User: The target is a Mu transposase domain-containing protein from Bacillota: MKALPEQPFELSVWKRAKVQLNYHISIEKMNYSVPYEYVGNYVDVKVTKRTVTVYYKMNQICTHDRLYGRINQYSTNESHMPENHQKFQWNKDRFMKWAVSIGDNTSILVSKLFDRYKVEEQAYKGCMSLLKLSDKYG

My starting design is a 94-residue minibinder: NNMSLEEIIENAKMLIMILDMIFIALLVLMKIQKRIKEYKEAGDDKKYKKYRKRFMKIIKKLNDLVDNMDDAEESKKRYDKIMKEIEKLEEEVN

The predicted pose of the binder on its target:
Amino acid sequence: MKALPEQPFELSVWKRAKVQLNYHISIEKMNYSVPYEYVGNYVDVKVTKRTVTVYYKMNQICTHDRLYGRINQYSTNESHMPENHQKFQWNKDRFMKWAVSIGDNTSILVSKLFDRYKVEEQAYKGCMSLLKLSDKYG
Amino acid sequence: NNMSLEEIIENAKMLIMILDMIFIALLVLMKIQKRIKEYKEAGDDKKYKKYRKRFMKIIKKLNDLVDNMDDAEESKKRYDKIMKEIEKLEEEVN
Repeated sequence: MKALPEQPFELSVWKRAKVQLNYHISIEKMNYSVPYEYVGNYVDVKVTKRTVTVYYKMNQICTHDRLYGRINQYSTNESHMPENHQKFQWNKDRFMKWAVSIGDNTSILVSKLFDRYKVEEQAYKGCMSLLKLSDKYG
Repeated sequence: NNMSLEEIIENAKMLIMILDMIFIALLVLMKIQKRIKEYKEAGDDKKYKKYRKRFMKIIKKLNDLVDNMDDAEESKKRYDKIMKEIEKLEEEVN
């Protein structure tokens, strides 16, 4: 007779959520990222005491540690965001071609969007560098 | 404006997320614009002009949003209003 598993039964609750345009789902007023490919789709979410696990058509697509405390916290896995700089440059040419075909205001929008993305990335990197120094000498 | 370094980092992360959402909204607008062109090609100039006007109004609102993105929470609220307009236009052109 084999020994019983040591893991206790863990209660889980299933929920259904729509992946928002920010590639997050909202579960109990907490936000969890999902791979951006699933934006606009409904996903099934298994919520346990410790985890939030996301499924699309019965396939697990990501898991997060469950958030507790103040509402509207974010658990964001950076790998869920649209991919690296090379992919974005390739999309830039396609966005610009499309925008030019429509008109000047659309071309200006796309150009501003890519420029603003650079500005925010620079600010983020600068602040992270300062945080690193604070941790080291603090 | 008494923001800690962590608050500045969090605001920047959220602004980058909103920019990604705007890129995704542009993908939806590409599909909408294609549908609007189909009205012109079918000879429905009235619907073409109506929907093109609303499309361009959305473009102007997105331009204003990008010009005024300082606070992530406020920018998210502005984005959400624009996204409701995009979703409504998508429903109407389909």

How does it sit?

Model: All structures and outcomes here are computed predictions, not measurements. The binder's first helix lies along a largely hydrophobic, helical target surface running from Leu131 and Tyr124 to Phe95 and Trp98. Its second helix covers target Ile102, Leu109 and Lys112.

User: What does L27A/R52N/K76I do in the binder?

Model: This candidate scores below the start, which remains the parent sequence. Alanine no longer reaches target Phe95 as Leu27 did, and Asn52 loses a faint touch on target Ile102. Ile76 finds target Tyr74, apparently without compensating.

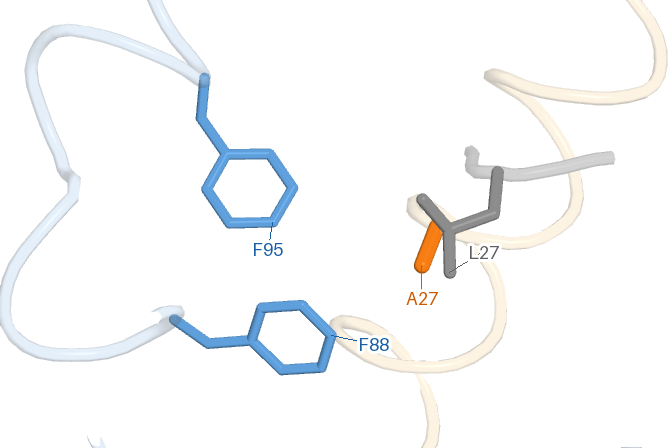
L27A near target Phe88 and Phe95, with the old side chain gray, the new one orange and target residues blue. In every panel, a dashed line is a polar contact in that particular model; the text follows the consensus of the predictions, so the two can differ.

User: And L26A/L62F?

Model: It scores far below the parent sequence. Ala26 still meets target Phe95, and Phe62 target Leu109, so the contacts don't explain the drop.

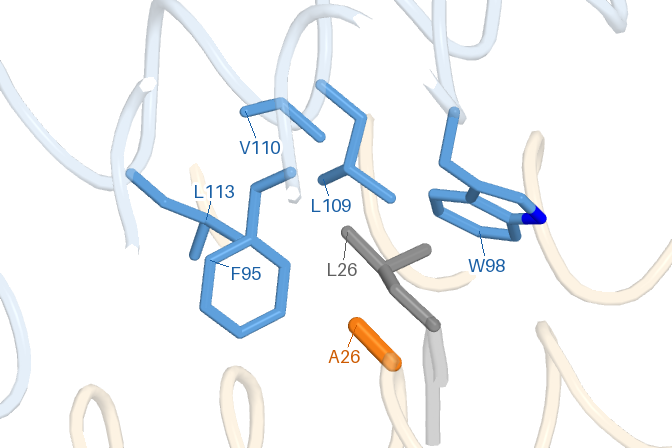
L26A among target Phe95, Trp98, Leu109 and Leu113.

User: What about M21L/L27E?

Model: This pair scores above the start and becomes the parent sequence. Glu27 stays against target Phe95 and adds a salt bridge to target Arg94, plausibly suiting a spot where a ring adjoins a positive charge. Binder position 21 also shifts from target Leu21 and Asn22 to Asn22 and Tyr23, so either substitution could be responsible.

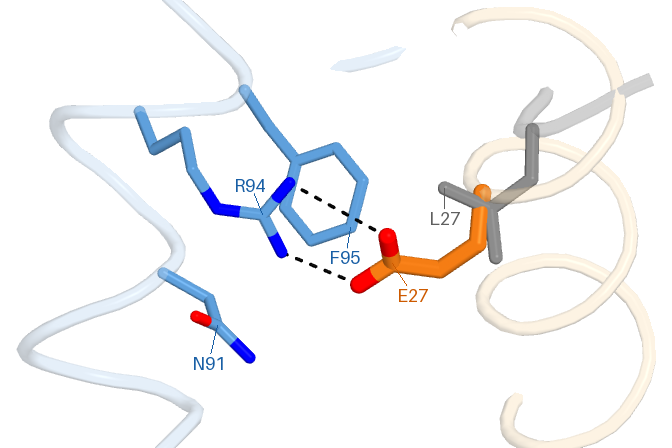
L27E beside target Asn91, Arg94 and Phe95.

User: How does L21E/E27D fare?

Model: It scores below the parent sequence. Glu21 lets go of target Asn22 and Tyr23. The shorter Asp27 keeps the salt bridge, but binder Leu26 and Met30 lose contact with target Trp98 and Arg94 respectively, suggesting that charge pairing alone is insufficient.

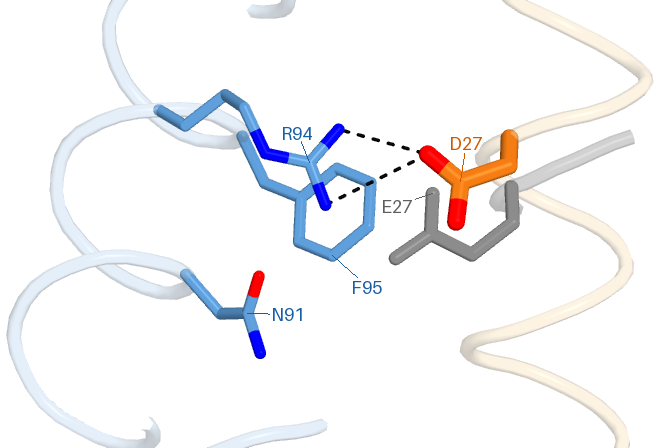
E27D beside target Asn91, Arg94 and Phe95.

User: I24T/N63D?

Model: The candidate scores below the parent sequence. The smaller, polar Thr24 loses target Tyr23. Asp63 turns a hydrogen bond with target Lys112 into a salt bridge, but gives up target Leu109 and a hydrogen bond to the target's Asn105 backbone, possibly a poor trade.

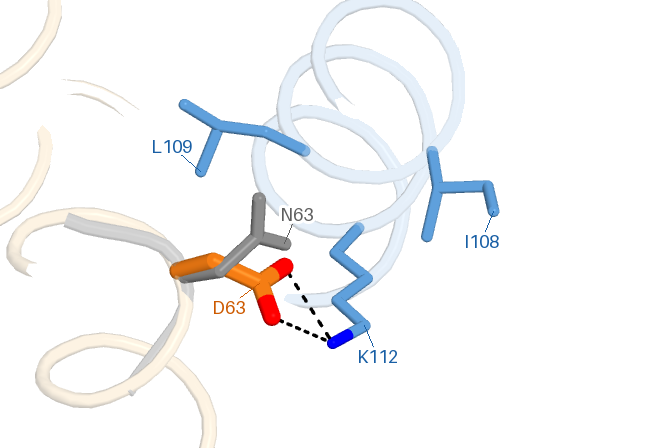
N63D near target Leu109 and Lys112, with the old binder laid onto the new pose.

User: What happens with M30Y/N63W/V66F?

Model: That scores far below the parent sequence. The original residues met target Phe95, Trp98, Leu109 and Lys112, among others. Bulky aromatics might crowd these sites, but the binder's placement is too uncertain to describe new contacts.

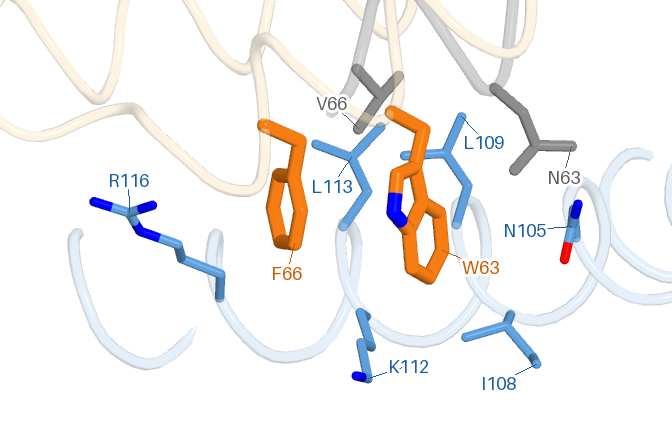
V66F and N63W near target Leu109, Lys112, Leu113 and Arg116.

User: And A12T/Q33H/N63I?

Model: It scores above the parent sequence, and all three substitutions carry forward. Thr12 keeps target Tyr124 and adds Glu120, while His33 stays on target Ile102. Ile63 replaces asparagine's hydrogen bonds with nonpolar contact against target Asn105, Leu109 and Lys112. A compact hydrophobic side chain may suit that patch, though its effect isn't isolated.

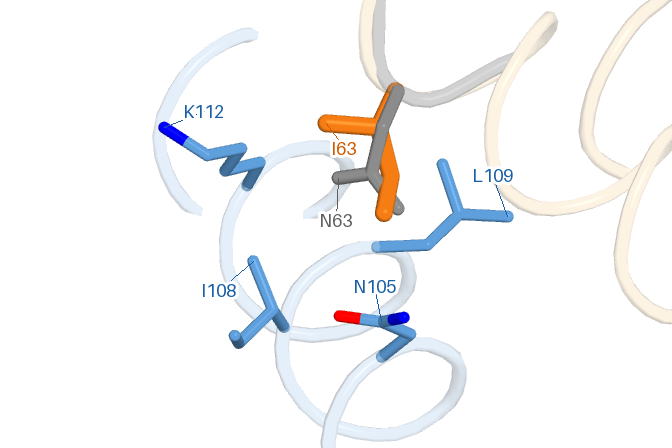
N63I near target Asn105, Leu109 and Lys112, with the old binder overlaid on the new pose.

User: What comes of I8K/I9V/F23I?

Model: This one scores below the new parent sequence. Contacts at binder positions 8 and 9 are unchanged. Ile23, however, misses target Trp90, which the phenylalanine ring reached, and binder Asp20 and Ile24 lose it too. The ring may help seat this whole stretch.

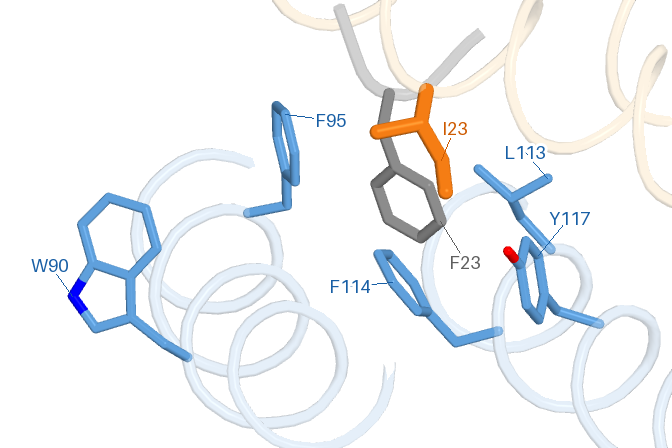
F23I among target Trp90, Phe95, Phe114 and Tyr117.

User: L5A/K13F/F55E?

Model: It scores far below the parent sequence. Ala5 retains little of leucine's contact with target Cys127, Leu130 and Leu131. Glu55 puts a charge where a ring lay against target Trp98 and Ile102, and only grazes the latter. These hydrophobic losses probably outweigh Phe13's added reach to target Asn22 and Tyr23.

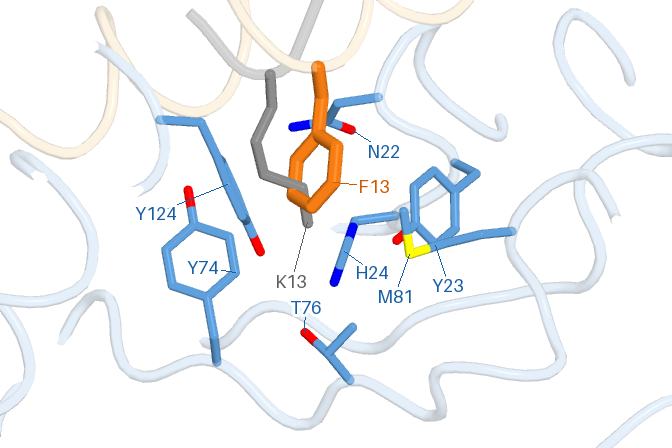
K13F near target Asn22, Tyr23 and Tyr124.

User: How about L5M/M14Q?

Model: The pair scores below the parent sequence. Met5 keeps target Cys127 and Leu130 but loses Leu131, so branched leucine may fit better. Binder position 14 has no lasting target contact either way, though glutamine could affect the binder itself.

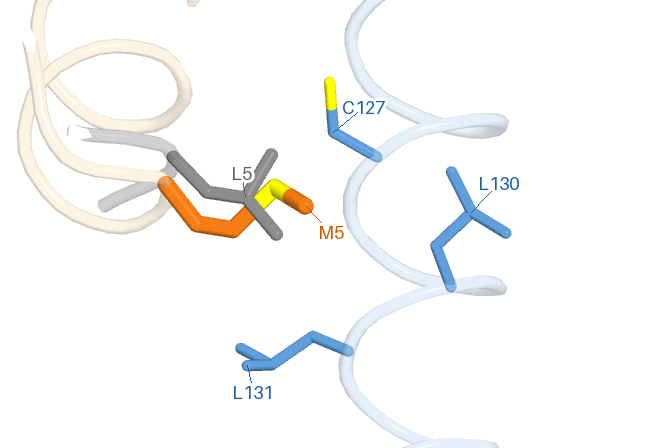
L5M beside target Cys127, Leu130 and Leu131, with the old binder overlaid on the new pose.

User: And I9L/L19Q/H33L?

Model: Together they score far below the parent sequence. Leu9 loses target Leu131, while Leu33 still meets target Ile102. Gln19 gains a hydrogen bond to the target's Tyr117 backbone, but burying a polar amide in place of leucine may cost more than it returns.

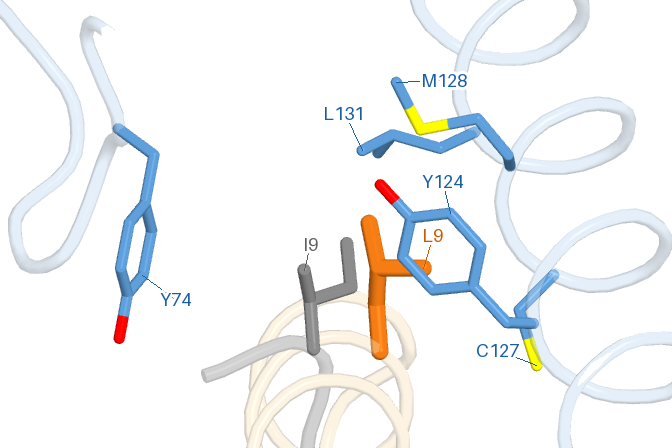
I9L among target Tyr124, Cys127, Met128 and Leu131.

User: What does E7T/F23M do?

Model: It scores below the parent sequence. Binder position 7 stays off the interface. Flexible Met23 holds target Phe95, Leu113 and Phe114 but loses Trp90 and Tyr117, suggesting that this aromatic pocket needs shape as well as hydrophobicity.

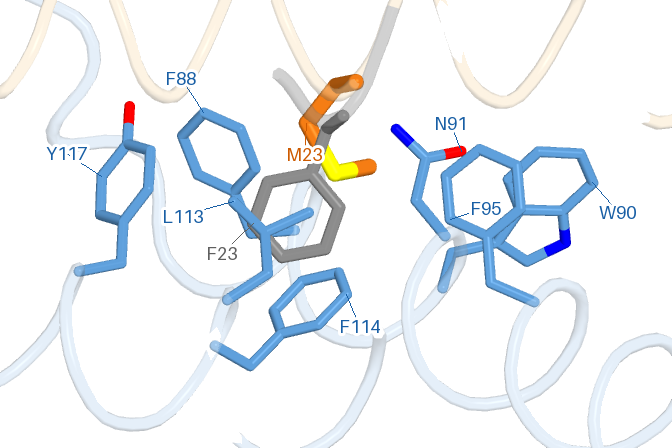
F23M among target Trp90, Phe95, Phe114 and Tyr117.

User: M14D/I59L/K60R?

Model: This candidate scores far below the parent sequence. Ile59 spanned target Asn105, Thr106 and Leu109, whereas leucine keeps only Thr106, so the branching may matter. Neither Asp14 nor Arg60 holds a target contact, but aspartate could also destabilize the first helix.

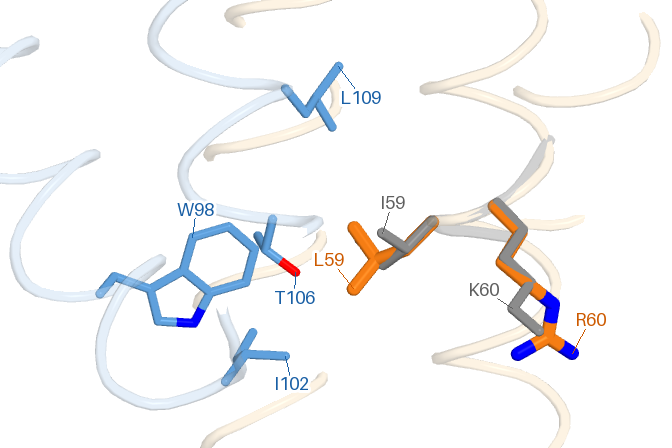
I59L and K60R near target Ile102, Thr106 and Leu109, with the old binder overlaid on the new pose.

User: What about E6W/F23Y?

Model: That scores far below the parent sequence. Trp6 rests on target Leu131, which glutamate only brushed. Tyr23 gains target Phe88 but loses Trp90 and Tyr117, and binder Asp20's hydrogen bond to target Trp90 disappears. The pocket may accommodate the added hydroxyl poorly.

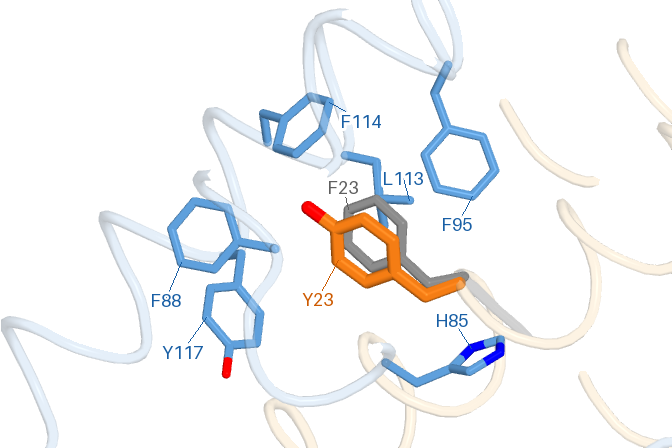
F23Y among target Phe88, Phe95, Phe114 and Tyr117, with the old binder overlaid on the new pose.

User: And E7K/E27Q?

Model: These substitutions score far below the parent sequence. Lys7 remains off the interface. Neutral Gln27 still touches target Phe95 but cannot form the salt bridge to target Arg94, and binder Asp20 loses its hydrogen bonds to target Trp90 and Tyr117. Glu27's charge likely matters, although the charge reversal at position 7 could contribute.

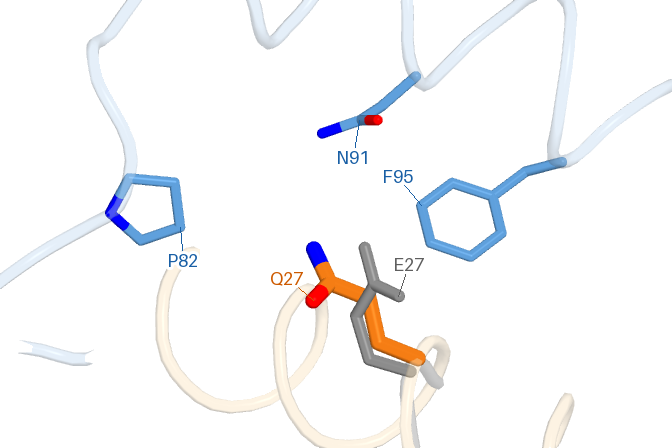
E27Q near target Pro82, Asn91 and Phe95, with the old binder overlaid on the new pose.

User: How does T12V/I16V/M17W fare?

Model: It scores below the parent sequence. Val12 adds target Ala123, and Trp17 skims target Thr76 and Met81. The shorter Val16 loses target Glu121 and Tyr124, perhaps loosening the first helix's fit, as binder Asp20 also parts from target Trp90.

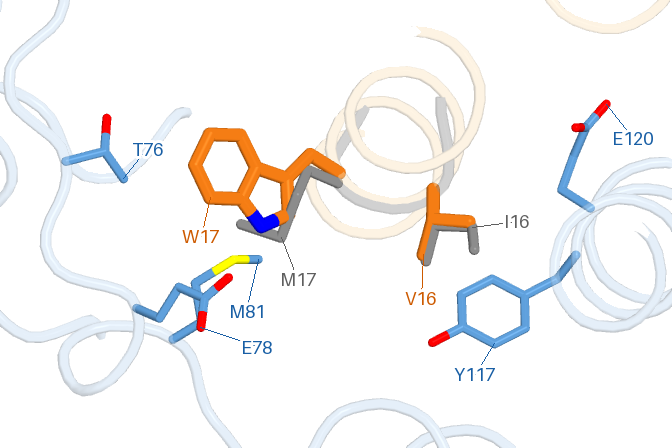
I16V and M17W near target Thr76, Met81, Tyr117 and Glu120, with the old binder overlaid on the new pose.

User: Which design is best overall?

Model: The one carrying A12T/M21L/L27E/Q33H/N63I, which scores above the start and has a confidently predicted interface: NNMSLEEIIENTKMLIMILDLIFIALEVLMKIHKRIKEYKEAGDDKKYKKYRKRFMKIIKKLIDLVDNMDDAEESKKRYDKIMKEIEKLEEEVN

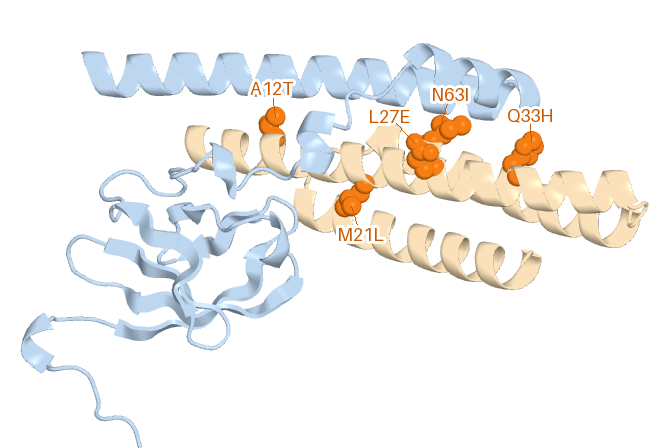
The final complex, with the target pale blue, the binder pale orange and side chains that differ from the start as orange spheres.

User: What does this target want from a binder?

Model: The predictions favor a closely fitted hydrophobic face with a few well-placed charges, though every substitution came with others, so individual preferences are inferred.

On the binder's first helix, they favor Phe23 in the target's aromatic pocket, flanked by Asp20 hydrogen bonding to target Trp90 and Tyr117, and Glu27 pairing with target Arg94. Branched, nonpolar Leu5, Ile9, Ile16, Leu19, Ile24 and Leu26 extend that face. On the second helix, they favor aromatic Phe55 against target Trp98, and compact Ile59 and Ile63 around target Leu109.

They argue against replacing binder Phe23 even with similar residues, shortening or neutralizing Glu27, making the hydrophobic anchors smaller or polar, and loading positions 30, 62, 63 and 66 with bulky aromatics.